Client: The target is the bacterial endoribonuclease HigB: MPRIKIILDVIEVAQTLEELDIIGFGFHALTGDKAGRYAITVLRNWRITFGWCNAEAIDIDLEDYHGK

The starting nanobody, numbered sequentially along its chain, is: QVQLVESGGGLVQAGDSLRLSCAASGRTDGTKIAGWFRQALGKEREFVAVILLKFGLAYYTDSVKGRFTISRDNAKNTVYLQMNSLKPEDTAVYYCARGVLSEDEDFESPGQYEYWGQGTQVTVSS

Predicted complex (target, then binder):
């Protein structure tokens, strides 16, 4: 089962941001001009980013990143 | 520490159903996933099913989809595997396991699981 699908399934069912703070997800808030968005680590240099509104994830994206 | 004890195995005929149980004791708050693996005679241990304990999300190996259902009762610290439409190919020792999700491994890997039961034999005759 691909890790991306598991992360997206969890994001879909979570009702609060606290529920996404799971050991192994690398969940954290982004800062600066991305304030209000969050990230979950997928694999090595890849992450899923998203906003949070009305108990739902919005604007979900998959990003290639290098240590930011 | 977590201790896991499987029960519910046995000898059944093809087409029958069985329900396996895996009771956990000790401090389980550090474990986030629970799974079932099986090992047939002369084969490697293979992934069967996993449940994310907090969310109830379940995932299965292809050969058991539609026939097996993993579930949990968090109040009893117990995980179940309902096995329907059993086939002789399902004959194996079934192990329950508990572990965490990590960035570097997936839930199909035994390495994700820190705690293991002793196993319960399921034998399906034709």
């Amino acid at each position: 089962m691909p890790r991306i699908k598991i992360i997206l399934d969890v994001i879909e069912v979570a009702q609060t941001l606290e529920e996404l703070d799971i050991i192994g997800f690398g969940f954290h808030a982004l800062t600066g001009d991305k304030a209000g968005r969050y990230a979950i680590t997928v694999l090595r240099n890849w992450r899923i980013t998203f906003g949070w509104c009305n108990a739902e994830a919005i604007d979900i994206d998959l990003e290639d990143y290098h240590g930011k | 520490q977590v201790q896991l004890v499987e029960s519910g195995g046995g000898l059944v005929q093809a087409g029958d159903s069985l329900r396996l149980s895996c009771a956990a004791s000790g401090r389980t708050d550090g474990t986030k996933i629970a799974g079932w693996f099986r090992q047939a005679l002369g084969k490697e241990r293979e992934f069967v099913a996993v449940i994310l304990l907090k969310f109830g999300l379940a995932y299965y190996t292809d050969s058991v989809k539609g026939r097996f259902t993993i579930s949990r009762d968090n109040a009893k610290n117990t995980v179940y595997l309902q096995m329907n439409s059993l086939k002789p190919e399902d004959t194996a020792v079934y192990y329950c396991a508990r572990g965490v999700l990590s960035e570097d491994e997936d839930f199909e890997s035994p390495g994700q699981y820190e705690y293991w039961g002793q196993g319960t034999q399921v034998t399906v005759s034709s």

Consultant: The structures here are computed, so every effect on binding is a prediction, not a measurement.

Client: In the binder, CDR2 Leu57 rests against target Asp9, Val10 and Val13, while the CDR3 Ser102 backbone hydrogen-bonds to target Arg3. Does L57F with S102D improve or worsen binding?

Consultant: It worsens predicted binding greatly, leaving no reliable pose. Phenylalanine may crowd the target helix, but either replacement could be responsible. The starting design remains the template, our best so far.

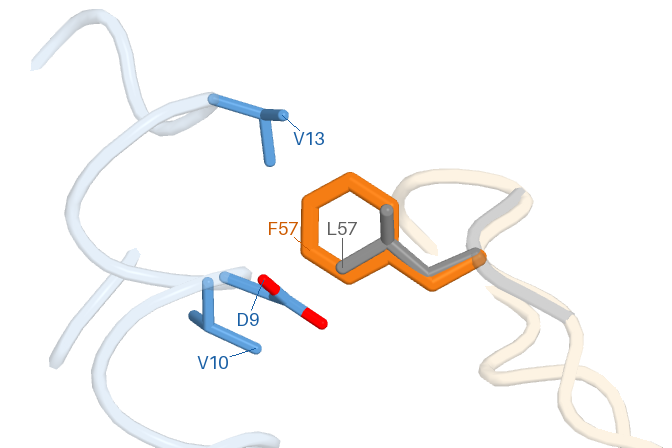
L57F near target Asp9, Val10 and Val13, overlaid on the earlier pose, with the old side chain gray, the new one orange and target residues blue. Dashes in these pictures mark polar contacts in a single prediction; the description keeps to bonds found in a majority of the models.

Client: CDR2 Tyr59 touches target Met1 and Ile6 and hydrogen-bonds to Asp9. Can the Y59I variant out-bind the template?

Consultant: No, it is predicted to fall far short, with no dependable placement. Isoleucine lacks both the ring and the hydroxyl, probably costing packing and the hydrogen bond together.

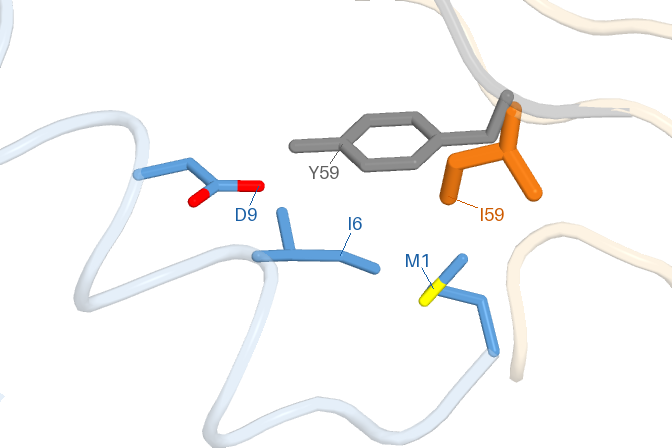
Y59I overlaid on the earlier pose, near target Met1, Ile6 and Asp9.

Client: CDR2 Phe55 sits among target Val10, Val13, Ala14, Glu19 and Ile22. How does F55G affect recognition?

Consultant: Predicted recognition suffers badly, and the pose becomes uncertain. Glycine presumably leaves this largely hydrophobic patch uncovered.

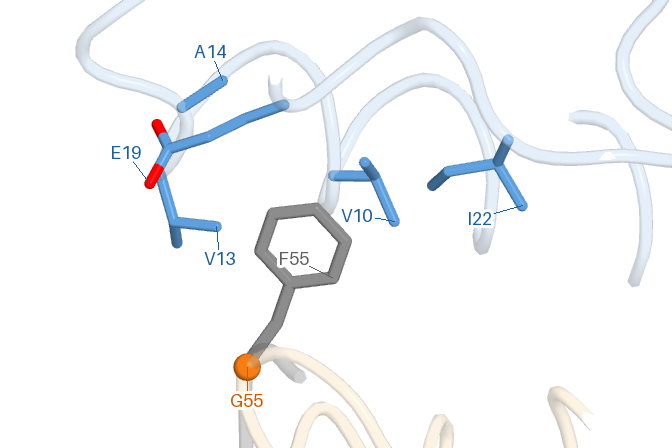
F55G with target Val10, Val13, Ala14, Glu19 and Ile22.

Client: CDR2 Lys54 leans on target Glu19. How would binding shift with K54Y?

Consultant: It would probably strengthen. Tyr54 hydrogen-bonds to Glu19 and packs against it and target Ile22, while binder Phe55 trades Ile22 for Ile23. The rigid ring may present a hydrogen-bonding group better than flexible lysine. This becomes the template.

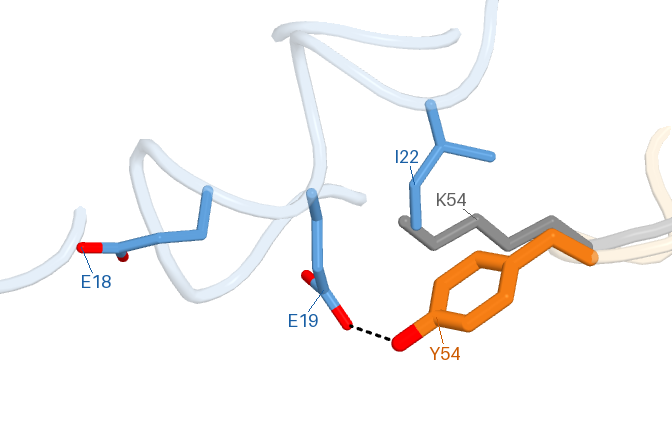
K54Y with target Glu18, Glu19 and Ile22.

Client: Binder Leu57 covers target Asp9, Val10 and Val13, and Tyr59 meets Met1, Ile6 and Asp9. Good or bad for binding: L57F with Y59W?

Consultant: Very bad in the prediction, with no credible pose. Two enlarged side chains may not fit along the helix, and tryptophan lacks tyrosine's hydroxyl. Their effects cannot be separated.

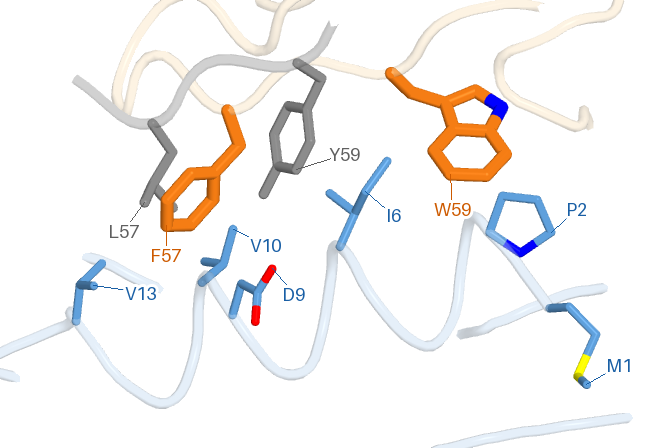
L57F and Y59W with target Met1, Pro2, Ile6, Asp9, Val10 and Val13.

Client: At those same two helix-facing positions, can you tell me whether L57S with Y59L improves or worsens binding?

Consultant: It worsens predicted binding, though a pose survives. Ser57 touches target Ile6 and Asp9, and Leu59 only Pro2. Binder Leu52 picks up Ile6 and Phe107 picks up Arg3, but that apparently cannot repay the lost valine packing and Asp9 hydrogen bond.

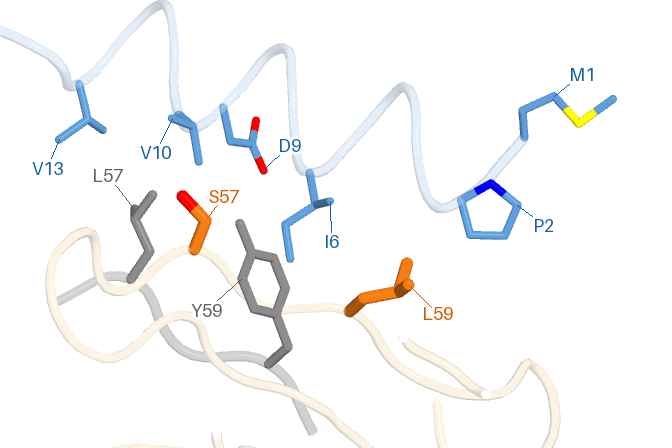
L57S and Y59L with target Met1, Pro2, Ile6, Asp9, Val10 and Val13.

Client: CDR1 Lys32 just grazes target Ile22, and binder Tyr59 still bonds to Asp9. Can the variant with K32W and Y59W out-bind the template?

Consultant: No, it is expected to fall well short, and no clear pose emerges. Both variants containing Y59W fare badly, which casts suspicion on it, but Trp32 may also be too bulky.

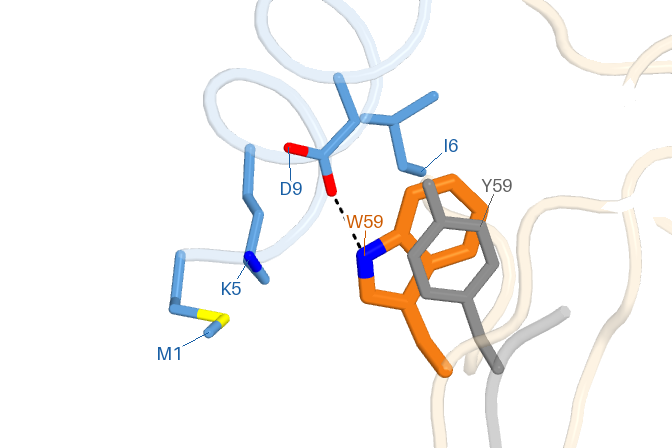
Y59W with target Met1, Lys5, Ile6 and Asp9.

Client: Binder Ser102 bonds to target Arg3 through its backbone. Could you help me understand the effect of S102G on recognition?

Consultant: Predicted recognition looks essentially the same. Gly102 hardly reaches Arg3, but binder Glu105 gains a salt bridge to it. Binder Phe55 returns from target Ile23 to Ile22, Tyr54 loses Ile22, and Leu101 loses Phe25. Gains and losses may cancel, and the template keeps serine.

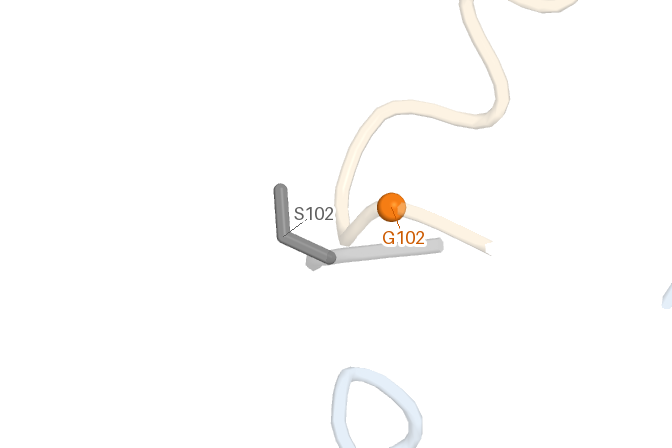
S102G, with no target residue near enough to be drawn.

Client: Binder Lys32 skims target Ile22, and CDR3 Phe107 lies against Met1 and Ile6. How would binding shift with K32V and F107Y?

Consultant: It would probably strengthen a great deal. Val32 packs against target Ile22 and Ile23, and Tyr107 against Pro2 and Ile6. Binder Leu52 gains Ile6, Val100 gains Ile23, and Phe55 swaps Ile23 for Ile22, which Tyr54 releases. A compact hydrophobic residue plausibly suits the isoleucine loop better than charged lysine, though neither replacement can claim sole credit. Both enter the template.

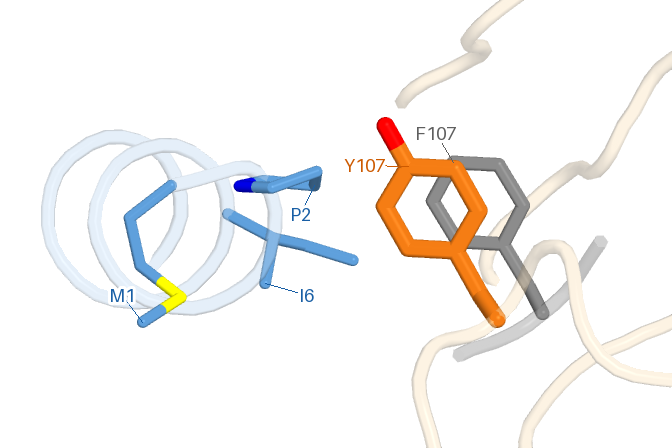
F107Y with target Met1, Pro2 and Ile6.

Client: Binder Tyr59 now packs against target Lys5 and Ile6 and still hydrogen-bonds to Asp9. Good or bad for binding: Y59F?

Consultant: Bad, by a large predicted margin. Phe59 touches all three residues but forms no hydrogen bond. Since only the hydroxyl is removed, its bond to Asp9 looks central to the interface.

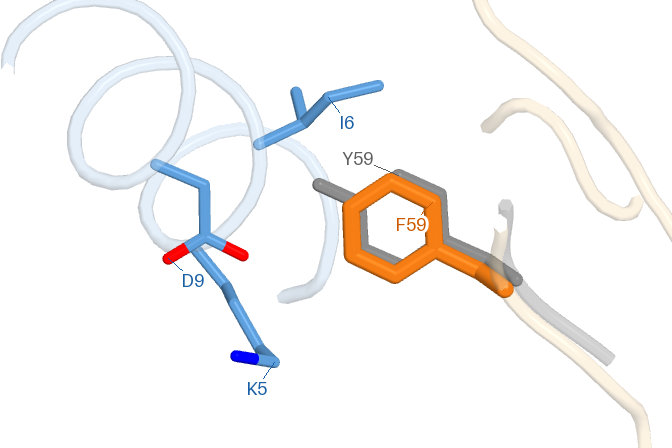
Y59F with target Lys5, Ile6 and Asp9.

Client: CDR3 Asp106 rests on target Pro2. Does D106T improve or worsen binding?

Consultant: Neither; the prediction looks neutral. Thr106 only brushes Pro2, suggesting that this contact and the negative charge matter little. Aspartate stays.

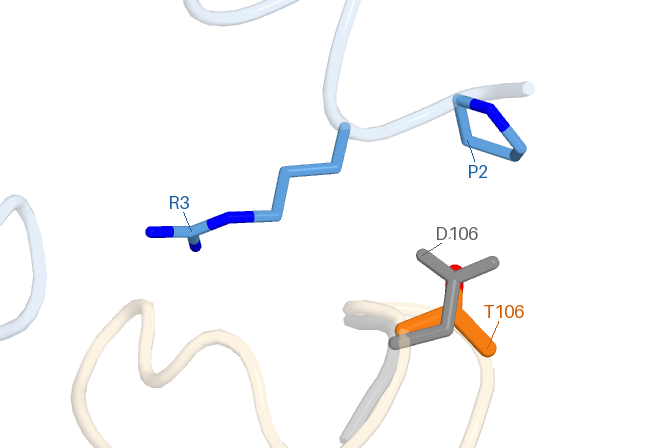
D106T with target Pro2 and Arg3.

Client: Returning to binder Tyr59, against target Lys5, Ile6 and Asp9, can the Y59R variant out-bind the template?

Consultant: No, it falls far short in the prediction. Arg59 forms a salt bridge with Asp9 but loses the packing on Lys5 and Ile6. The position seems to need the ring as well as a polar partner for Asp9.

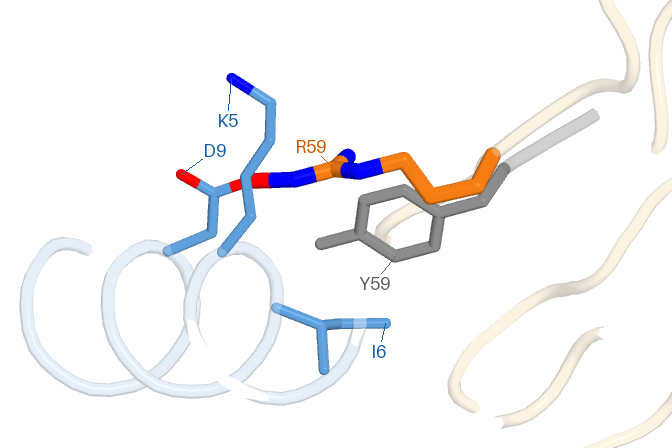
Y59R with target Lys5, Ile6 and Asp9.

Client: With binder Tyr59 bonded to target Asp9 and Ser102 to Arg3, what does Y59L with S102G do to recognition?

Consultant: Predicted recognition suffers severely, with no trustworthy pose. S102G alone is neutral on an earlier template, so the likelier cause is Leu59, which has neither ring nor hydroxyl.

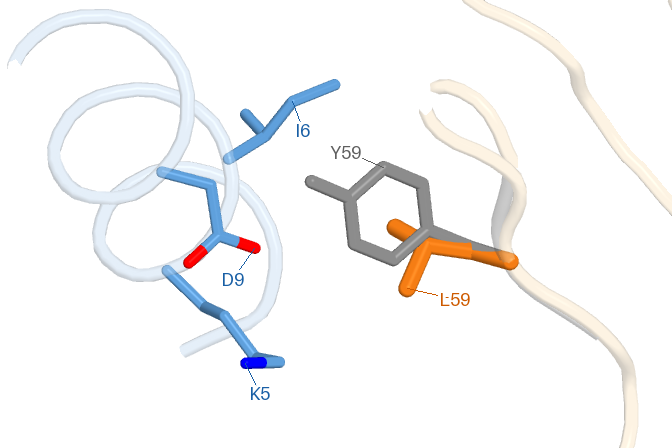
Y59L overlaid on the earlier pose, near target Lys5, Ile6 and Asp9.

Client: Binder Tyr54 packs against and hydrogen-bonds to target Glu19, while Tyr59 holds Asp9. How would binding shift with Y54K and Y59L?

Consultant: It would likely weaken sharply, and the placement becomes unreliable. The pair undoes an earlier gain and removes both tyrosine hydroxyls, which probably anchor CDR2 to those acidic residues.

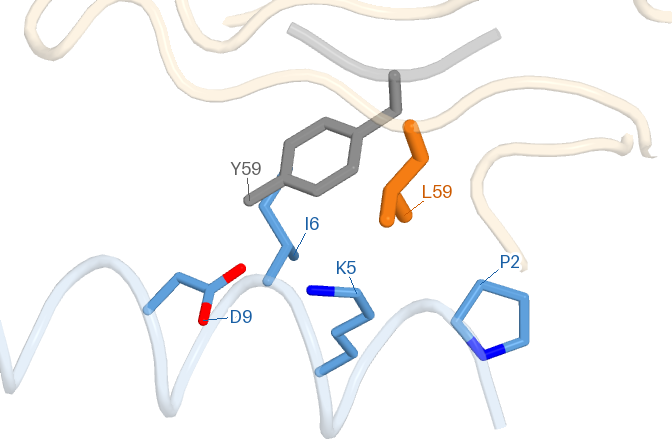
Y59L with target Pro2, Lys5, Ile6 and Asp9.

Client: CDR3 Glu103 lies against target Arg3 and Thr41, and Asp106 against Pro2. Good or bad for binding: E103I with D106E?

Consultant: Neither, as modelled. Ile103 and Glu106 keep the same partners, suggesting that position 103 contributes packing more than charge. The template is unchanged.

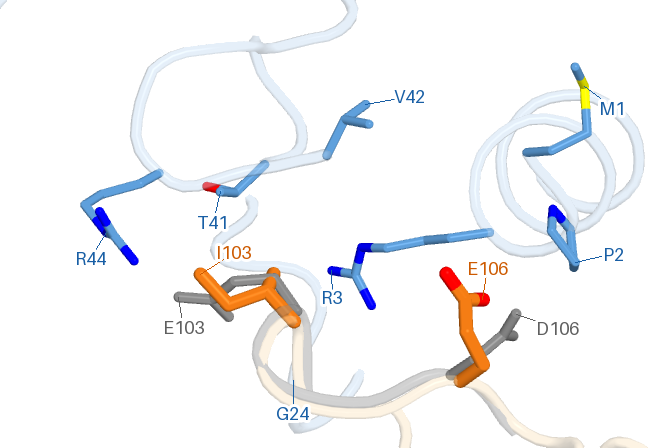
E103I and D106E with target Met1, Pro2, Arg3, Gly24, Thr41, Val42 and Arg44.

Client: Binder Phe55 covers target Val10, Val13, Ala14, Glu19 and Ile22, and Tyr59 meets Lys5, Ile6 and Asp9. Does F55P with Y59R improve or worsen binding?

Consultant: It worsens predicted binding drastically, with no convincing pose. Y59R is already costly alone, so proline's share is unclear, though it would cover less of the patch and could distort CDR2.

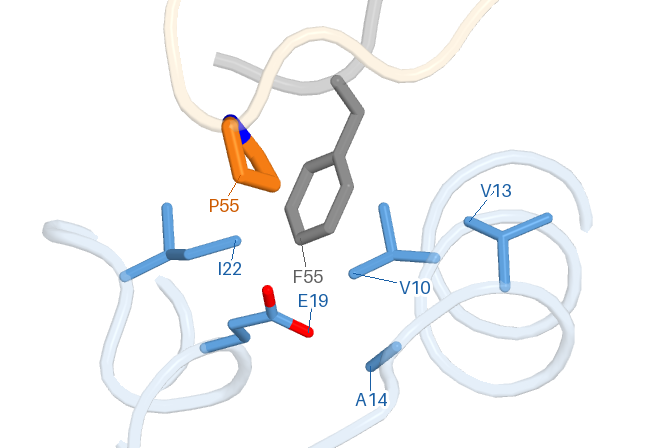
F55P with target Val10, Val13, Ala14, Glu19 and Ile22.

Client: CDR2 Leu52 touches target Ile6, while CDR3 Asp104 has no lasting target contact. Can the variant with L52V and D104R out-bind the template?

Consultant: Yes, it is predicted to. Val52 keeps Ile6, Arg104 still has no steady partner, and binder Phe55 loses target Ile22, so the contacts do not explain the gain. Both replacements are carried forward.

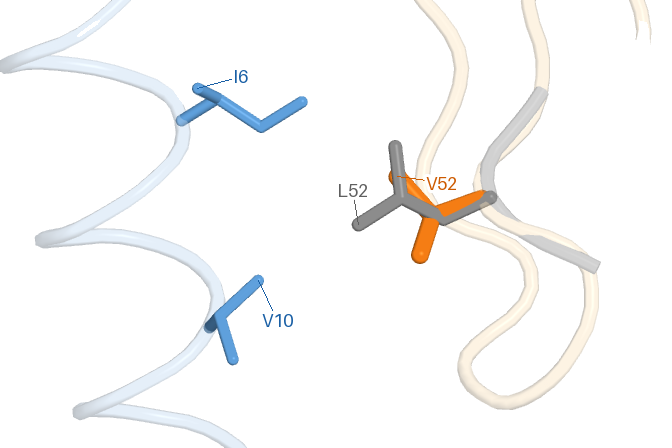
L52V with target Ile6 and Val10.

Client: Which design comes out best overall?

Consultant: That variant, which carries K32V, L52V, K54Y, D104R and F107Y. It has a confidently modelled interface and far better predicted binding than the start. Its sequence is: QVQLVESGGGLVQAGDSLRLSCAASGRTDGTVIAGWFRQALGKEREFVAVIVLYFGLAYYTDSVKGRFTISRDNAKNTVYLQMNSLKPEDTAVYYCARGVLSEREDYESPGQYEYWGQGTQVTVSS

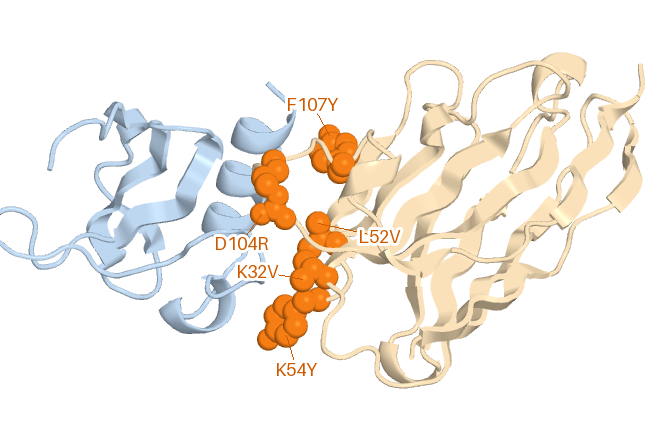
The final complex, with the target pale blue, the binder pale orange and side chains that differ from the start as orange spheres.

Client: What does this target want from a binder?

Consultant: The predictions favor CDR2 lying along the target's N-terminal helix. Binder position 59 wants tyrosine, with its ring on target Lys5 and Ile6 and its hydroxyl on Asp9. Position 55 favors a large hydrophobic side chain, phenylalanine here, over Val10, Val13 and Ala14. Leu57 covers the same valines, though it is never varied alone, and tyrosine beats lysine at 54, facing Glu19.

Around that core, the best design sets binder Val32 and Val100 against the target's isoleucine loop, and Val52 and Tyr107 against Ile6. Binder Leu101 packs on Ile6 and Phe25 and makes backbone hydrogen bonds to Arg3 and Ile23. Binder positions 102, 103 and 106 tolerate some change, although the variant containing Asp102 fares badly.

The predictions argue against stripping the side chain from 55, against phenylalanine at 57 in the combinations tried, and above all against replacing Tyr59, even with phenylalanine.